# Side-chain swaps in a minibinder against a PepSY-like protein

The target is a PepSY-like domain-containing protein from Bacteroides.

Target sequence: MKKLRTLLWAMALCMPLSALAGYAPAKVQAALKTMYPEATDIAWSRENNYYVADFITNGYETDVWLDTNANWIMTLTDLESTDTLSPAVYNAFAMGEYAAGQVEDVTQATFPKRPTVIVIEVGQQNMDIKYQLFYATDGTLIQAVNMGYGDGKLWPDTFNF

Starting binder sequence: LFFLFRSYLAFRRDLYRYYYRLYKRSRDRLRRSGGSSPSDYFTYLDFKRRYKAERRAYLAALA

Modelled complex:
């Protein structure tokens, strides 16, 4: 019994992160491998009728969303901060009414057939205000959403402006 | 078997993935509350910030 418990602990510590996060069907995994042949240490999750691959590529945390038929739906890239934004988007944010808040997240959303969107999450010191700001790459503010204390999760239909 | 051979990279990866799970769990709890719990919100932010810090440390170890 002690040897079995020790072995189970050792197996848990040695397990790859993908085994801890769940699995996707082979067809979905193959589609991701075609898109990102160098990707390693992929953590899979199920989000309703989507599969999401979470891994690091080109120095960024990346979430690739695929449907149950292995079609690519969107890629969410965590840019960390506003530092890598184009001047158009950075200036639009910096000169806008939300620039005084604390930037909590900067996400680039890319799609097969839709324009790229930059999402800036800005928290306020008061407890009732969190905004998601959706920018076109030319700096146009498409939408600002007051999320309150919501998690700000980005779904494929979030981008159906 | 606690003394399993581990590289520094494997340690950093396991650690940031651990905080990833805590961050996701706290986010799911916050979502269930419909955004009505300030304490759940600040717990979620704390785990998100910790997760991003550990991810940054892993990226630095890769460089």

All structures and effects on binding described here come from computation, not experiment.

1. The first step is Y41E, in the binder's second helix, where the tyrosine rests against target K130 and Y149. The swap appears detrimental to predicted binding, and the starting design is retained. The variant has no reliable pose. Glutamate could in principle pair with the lysine, but it probably cannot replace the broad surface of an aromatic ring.

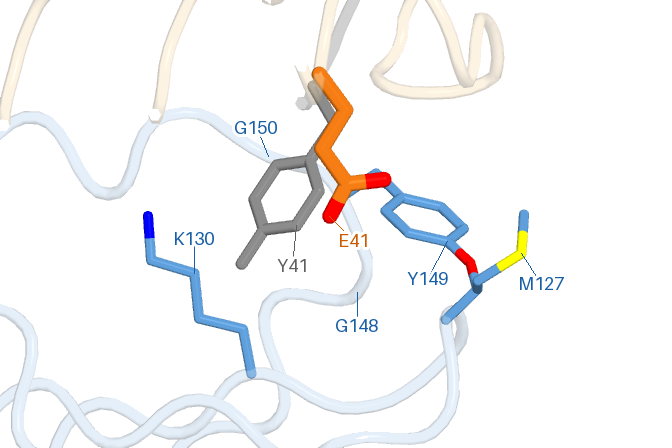
Y41E, laid onto the earlier pose near target K130 and Y149, with the old side chain gray, the new one orange and target residues blue. Each close-up shows one of several predicted models, with close polar atoms joined by dashes; a bond that most other predictions lack is treated as absent in the text.

2. Y16W and F42Y come together. Binder Y16, in the first helix, lies against target I56, and F42, in the second, grazes target M127. In silico, affinity improves greatly over the starting design, and both swaps are kept. W16 still covers I56, while the new hydroxyl of Y42 hydrogen-bonds to target D128. The pose shifts, costing binder R13 its salt bridge to target D41 and binder Y58 its contact with I56. The larger ring, the added hydrogen bond or both may explain the gain.

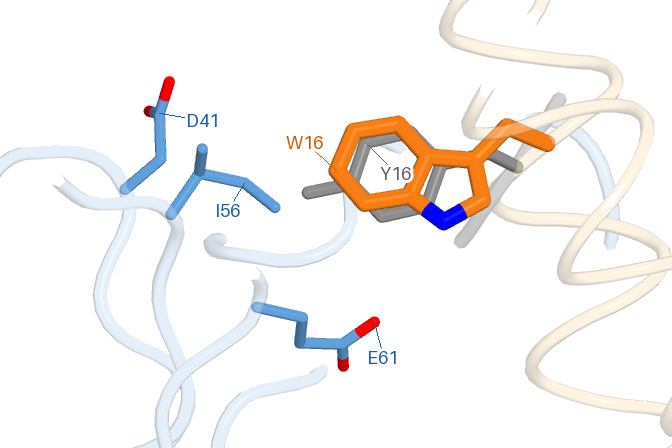
Y16W with target D41, I56 and E61.

3. R21P alters a first-helix arginine that brushes target L20, and L59Q a second-helix leucine seated on target I56. With both in the sequence, affinity is expected to be much lower, and the pair is dropped. No dependable complex emerges. Proline may disrupt the helix, and polar glutamine is a poor partner for isoleucine, so either could be responsible.

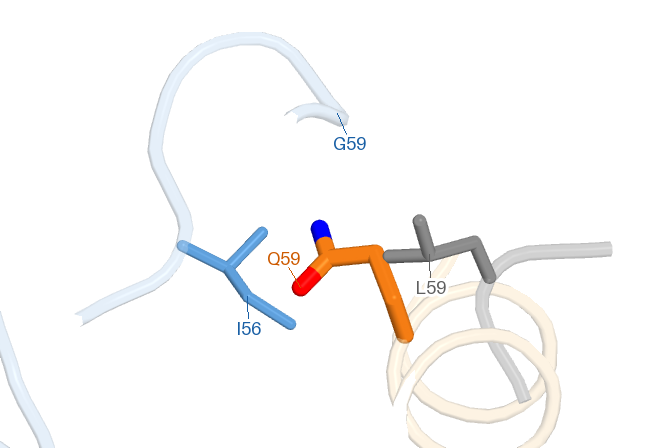
L59Q with target I56 and G59.

4. R21E revisits the same lightly engaged arginine, alongside R55H. Binder R55, in the second helix, touches target I56 and forms salt bridges with target E61, D78 and E80. The variant's affinity is estimated to be far below that of the best design so far. Its placement is uncertain. Histidine, shorter and mostly uncharged, is unlikely to satisfy this acidic cluster, though R21E may also contribute.

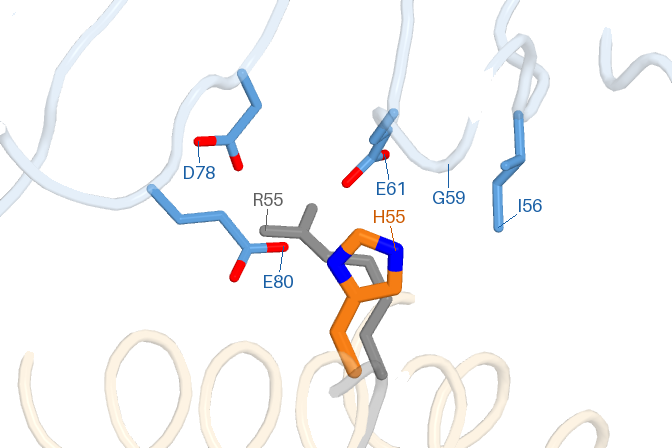
R55H with target I56, E61, D78 and E80.

5. D14F changes a first-helix residue with no lasting hold on the target, while Y51E replaces a second-helix tyrosine that lies against target E61 and hydrogen-bonds to it. Carrying both, the binder forms a weaker predicted interaction, and neither is kept. F14 finds no stable partner, and E51 puts a negative charge beside E61, a plausible source of repulsion. Binder R13 regains its salt bridge, but R31 loses contact with target D151 and K52 its bridge to target D78.

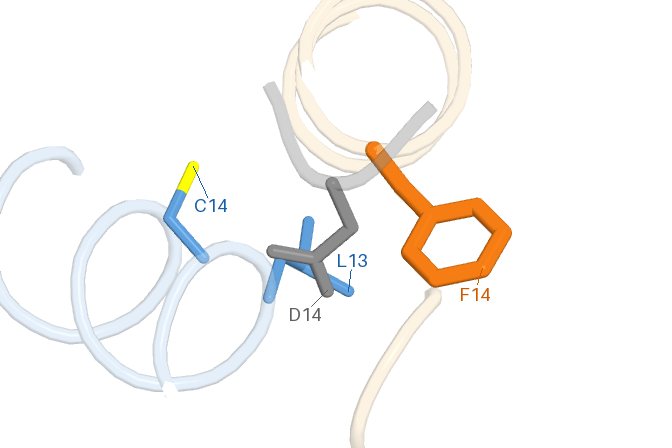
D14F with target L13 and C14.

6. K48Y replaces a second-helix lysine that bridges target D105 and E121. Relative to the best design so far, it seems to strongly disfavor complex formation in the model. The variant cannot be placed with confidence. A neutral ring cannot form those salt bridges, which suggests that the two carboxylates need a positive partner.

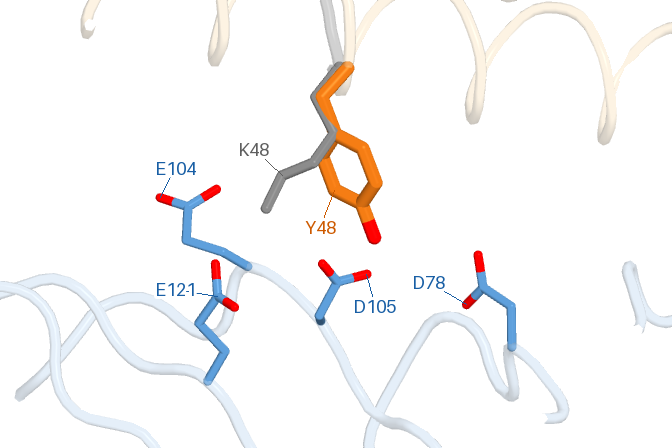
K48Y, laid onto the earlier pose near target D105 and E121.

7. L45R changes a second-helix leucine that only skims target E104. The swap appears beneficial to predicted binding and is carried forward. R45 merely brushes target M127, and binder K52 loses its bridge to target D78, so the contacts do not explain the gain. Extra positive charge may simply suit this acidic surface.

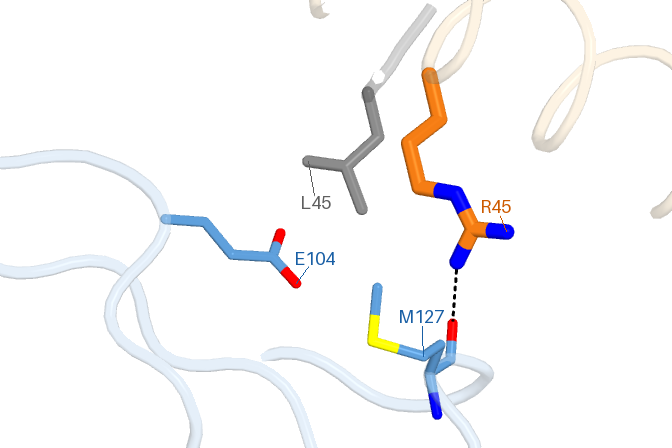
L45R with target E104 and M127.

8. L4I, at a first-helix position with no persistent target contact, accompanies R55K, at the arginine now bridging target E61 and D78. In silico, affinity declines sharply relative to the best design so far. No trustworthy pose is found. Lysine preserves the charge, so the reach and multiple hydrogen-bond donors of arginine may matter, although an effect of L4I cannot be excluded.

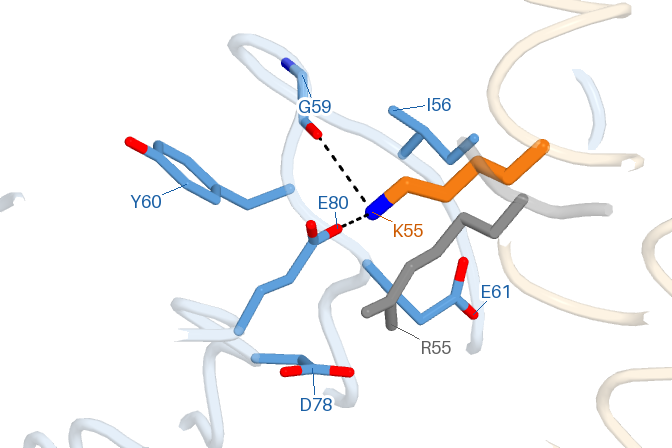
R55K with target E61, D78 and E80.

9. D14S is paired with K48R. Binder D14 now grazes target M15 and S18, while K48 bridges target D105 and E121, close to target K130. Once both are in the sequence, predicted affinity is much lower, and they are discarded. S14 makes no lasting contact, but R48 keeps both bridges, and binder K52 and R55 gain bridges to target D78 and E80, respectively. In the first helix, however, R17 loses its hydrogen bonds to the backbone of target D41 and D54, and Y20 leaves D54. These losses may outweigh the gains, but cannot be assigned to either swap.

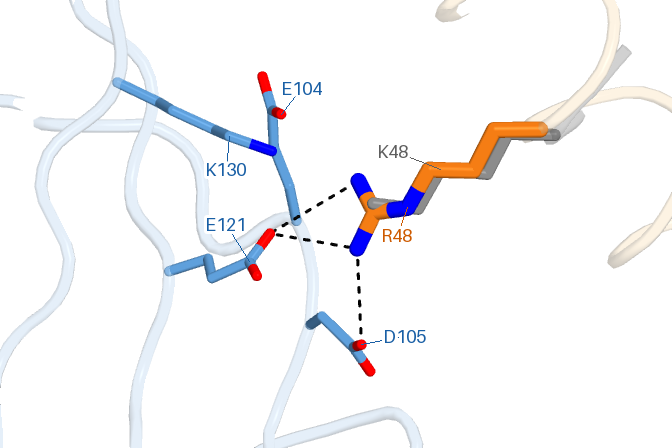
K48R with target D105, E121 and K130.

10. W16Y restores the original tyrosine where tryptophan covers target I56 and E61, and L30Y replaces a first-helix leucine resting on target D151. Affinity is estimated to be far lower than that of the best design so far. The binding geometry is unresolved. Lost coverage at position 16 and crowding at position 30 are both plausible causes.

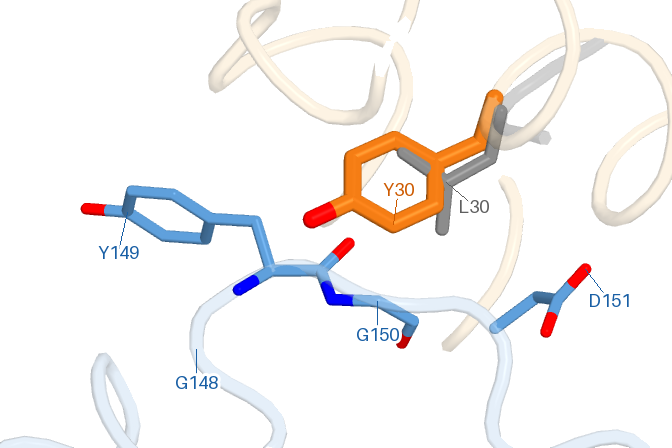
L30Y, laid onto the earlier pose near target Y149, G150 and D151.

11. R31L removes a first-helix arginine lying against target D151 and near target K153, while R55Y removes the partner of target E61 and D78. Carrying these swaps, the binder is predicted to interact much more weakly, and the pair is rejected. The model offers no reliable arrangement. Loss of the R55 salt bridges is a likely cause, though again that swap is not tested alone.

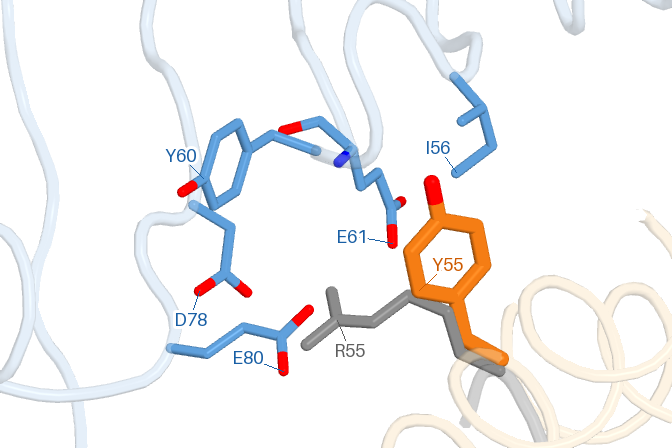
R55Y, laid onto the earlier pose near target E61, D78 and E80.

12. G35H adds a side chain in the loop between the binder's helices, where glycine lightly meets target Y149. Relative to the best design so far, it seems to strongly disfavor the computed complex. The pose becomes uncertain. The turn may need glycine's backbone freedom, or there may be no room for a ring.

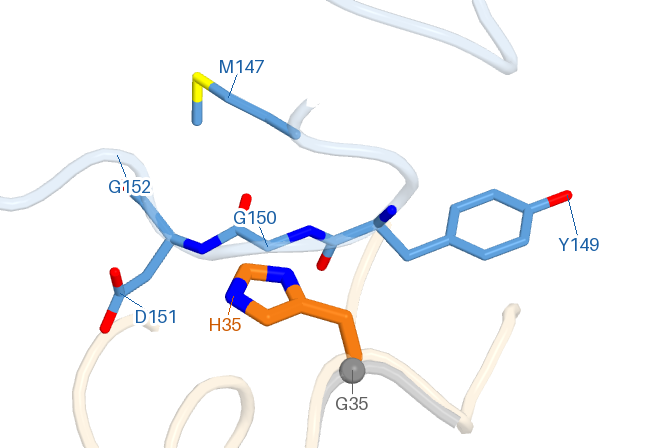
G35H, laid onto the earlier pose near target Y149, G150 and D151.

13. L30W and Y44E alter two binder residues that lie against target D151, with Y44 also hydrogen-bonding to its backbone from the second helix. The pair appears highly detrimental to predicted binding and is dropped. No credible pose results. Tryptophan may be too bulky, and glutamate brings a like charge toward the aspartate.

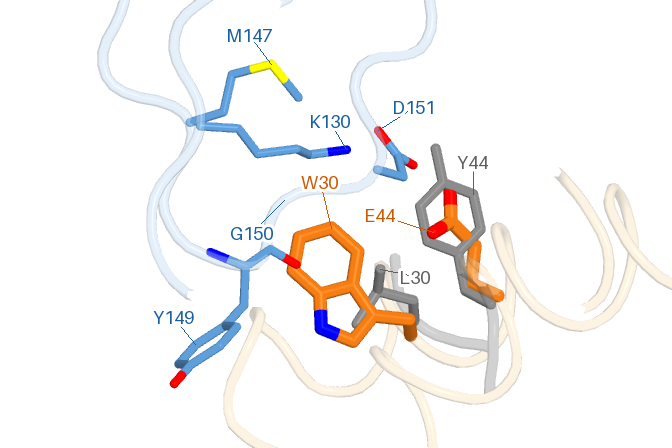
L30W and Y44E, laid onto the earlier pose near target Y149 and D151.

14. R21N replaces the arginine now resting on target L20, and D40L a second-helix aspartate with no regular target partner. In silico, affinity improves over the best design so far, and both are kept. Neither new residue engages the target consistently. Binder Y42 settles against target D128, while Y20 loses a hydrogen bond to target D54 and Y41 its contact with target K130. The contacts offer no clear explanation, although leucine may stabilize the helix or remove an unhelpful negative charge.

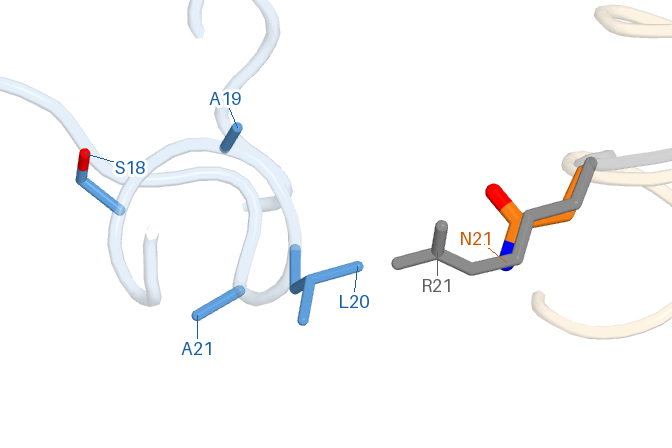
R21N with target S18, A19, L20 and A21.

15. L30F alone changes the binder leucine that lies on target D151. Once it is in the sequence, affinity is expected to be much lower, so leucine stays. The variant lacks a dependable pose. This isolated swap suggests that a ring fits poorly here, in agreement with the tyrosine and tryptophan variants.

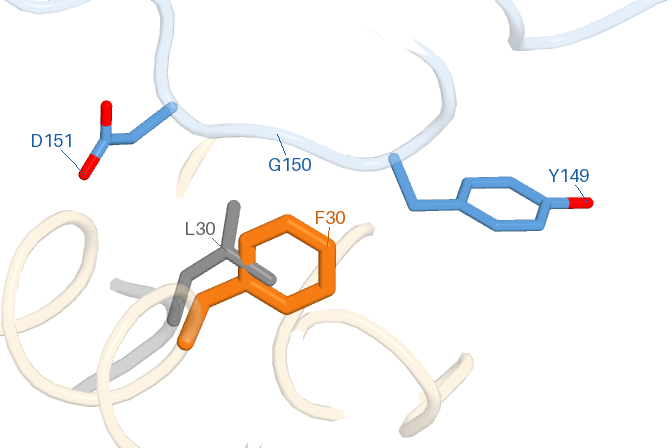
L30F, laid onto the earlier pose near target Y149, G150 and D151.

16. R27H changes a first-helix arginine that touches target D151 and K153 and hydrogen-bonds to the backbone of target G152. It comes with Y51K, at the tyrosine on target E61. Affinity is estimated to be far below that of the best design so far. The binder adopts a different pose, in which K51 forms a salt bridge with E61 but H27 has no stable contact. The new charge pair apparently cannot compensate for losing the arginine's hold, the tyrosine ring or both.

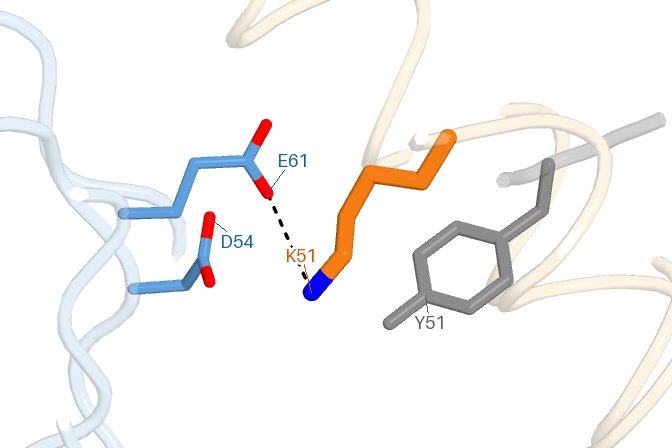
Y51K near target D54 and E61, with the old binder laid onto the new pose.

17. R31A and P38L flank the binder's loop. R31 now touches target W155 and forms a salt bridge with target D151, close to the positive target K153, while P38 rests on target Y149. Carrying both swaps, the binder forms a stronger predicted interaction, and both are retained. A31 only grazes D151, and L38 maintains the contact with Y149. Relief of repulsion from K153 or a better hydrophobic fit on the ring may outweigh the lost bridge.

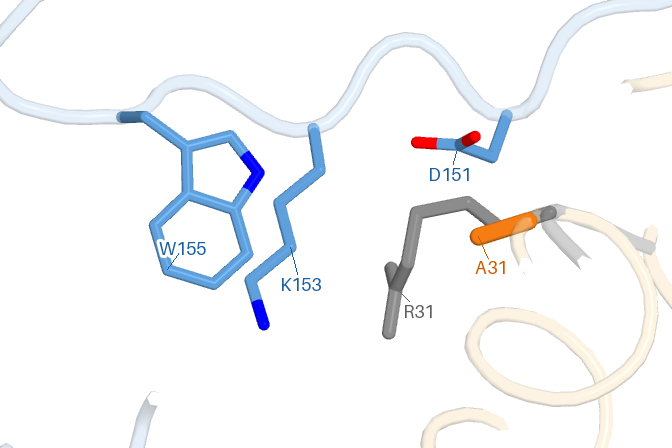
R31A with target D151, K153 and W155.

18. R27K and L30V shorten two binder side chains that contact target D151, with R27 also touching target K153. Relative to the best design so far, the pair seems to strongly disfavor the modelled complex and is discarded. The binder cannot be reliably positioned. Lysine lacks arginine's flat guanidinium group, and valine is shorter and less suited to a helix than leucine, so either may loosen the fit.

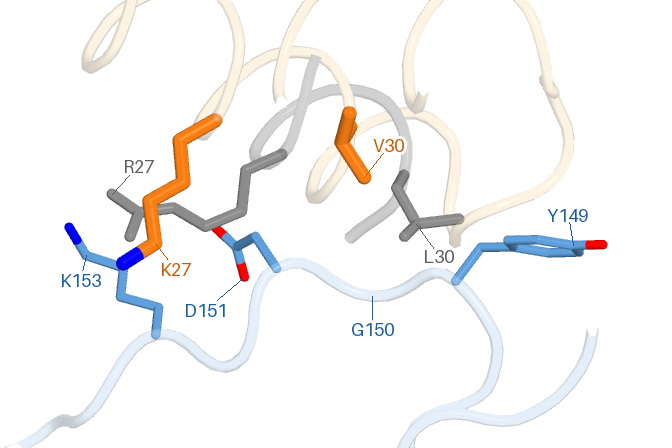
L30V and R27K with target Y149, G150, D151 and K153.

The best design overall comes from step 17 and carries Y16W, R21N, R31A, P38L, D40L, F42Y and L45R. Its interface is modelled with confidence, and its predicted binding is far better than that of the starting design.

Final binder sequence: LFFLFRSYLAFRRDLWRYYYNLYKRSRDRLARSGGSSLSLYYTYRDFKRRYKAERRAYLAALA

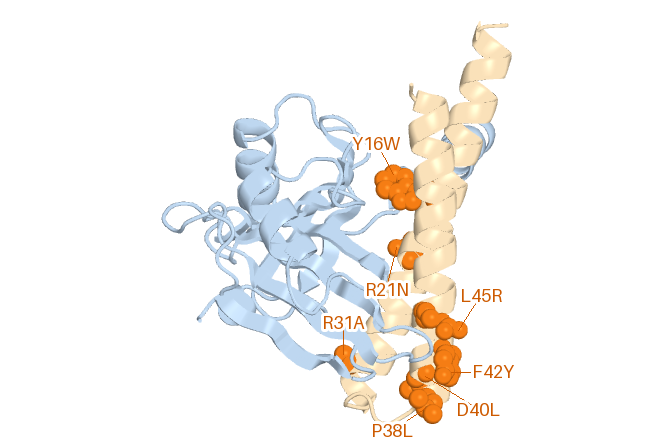
The final complex, with the target pale blue, the binder pale orange and side chains that differ from the start as orange spheres.

The predictions favor a binder that meets this target's acidic strands with positive side chains. Binder K48 pairs with target D105 and E121, K52 with D105, and R55 with E61 and D78. In the final model, binder R13, R17, K24 and R45 add salt bridges to target D41, D54, E47 and D128, respectively. Charge alone may not suffice, since variants exchanging lysine and arginine at positions 27, 48 or 55 all fare much worse, albeit each with a second swap.

Around these charges, the predictions favor aromatic and hydrophobic cover: binder W16 and L59 on target I56, L38 and Y41 on target Y149, and tyrosines 42, 44 and 51 hydrogen-bonding to target D128, D151 and E61, respectively. Near the target's D151 loop, they favor arginine at binder position 27, leucine at 30 and glycine at 35, and accept alanine at 31. The clearest things to avoid, each tested alone, are a ring at 30, 35 or 48 and glutamate at 41. Paired swaps also argue, less directly, against acidic residues at 44 or 51 and against replacing R55.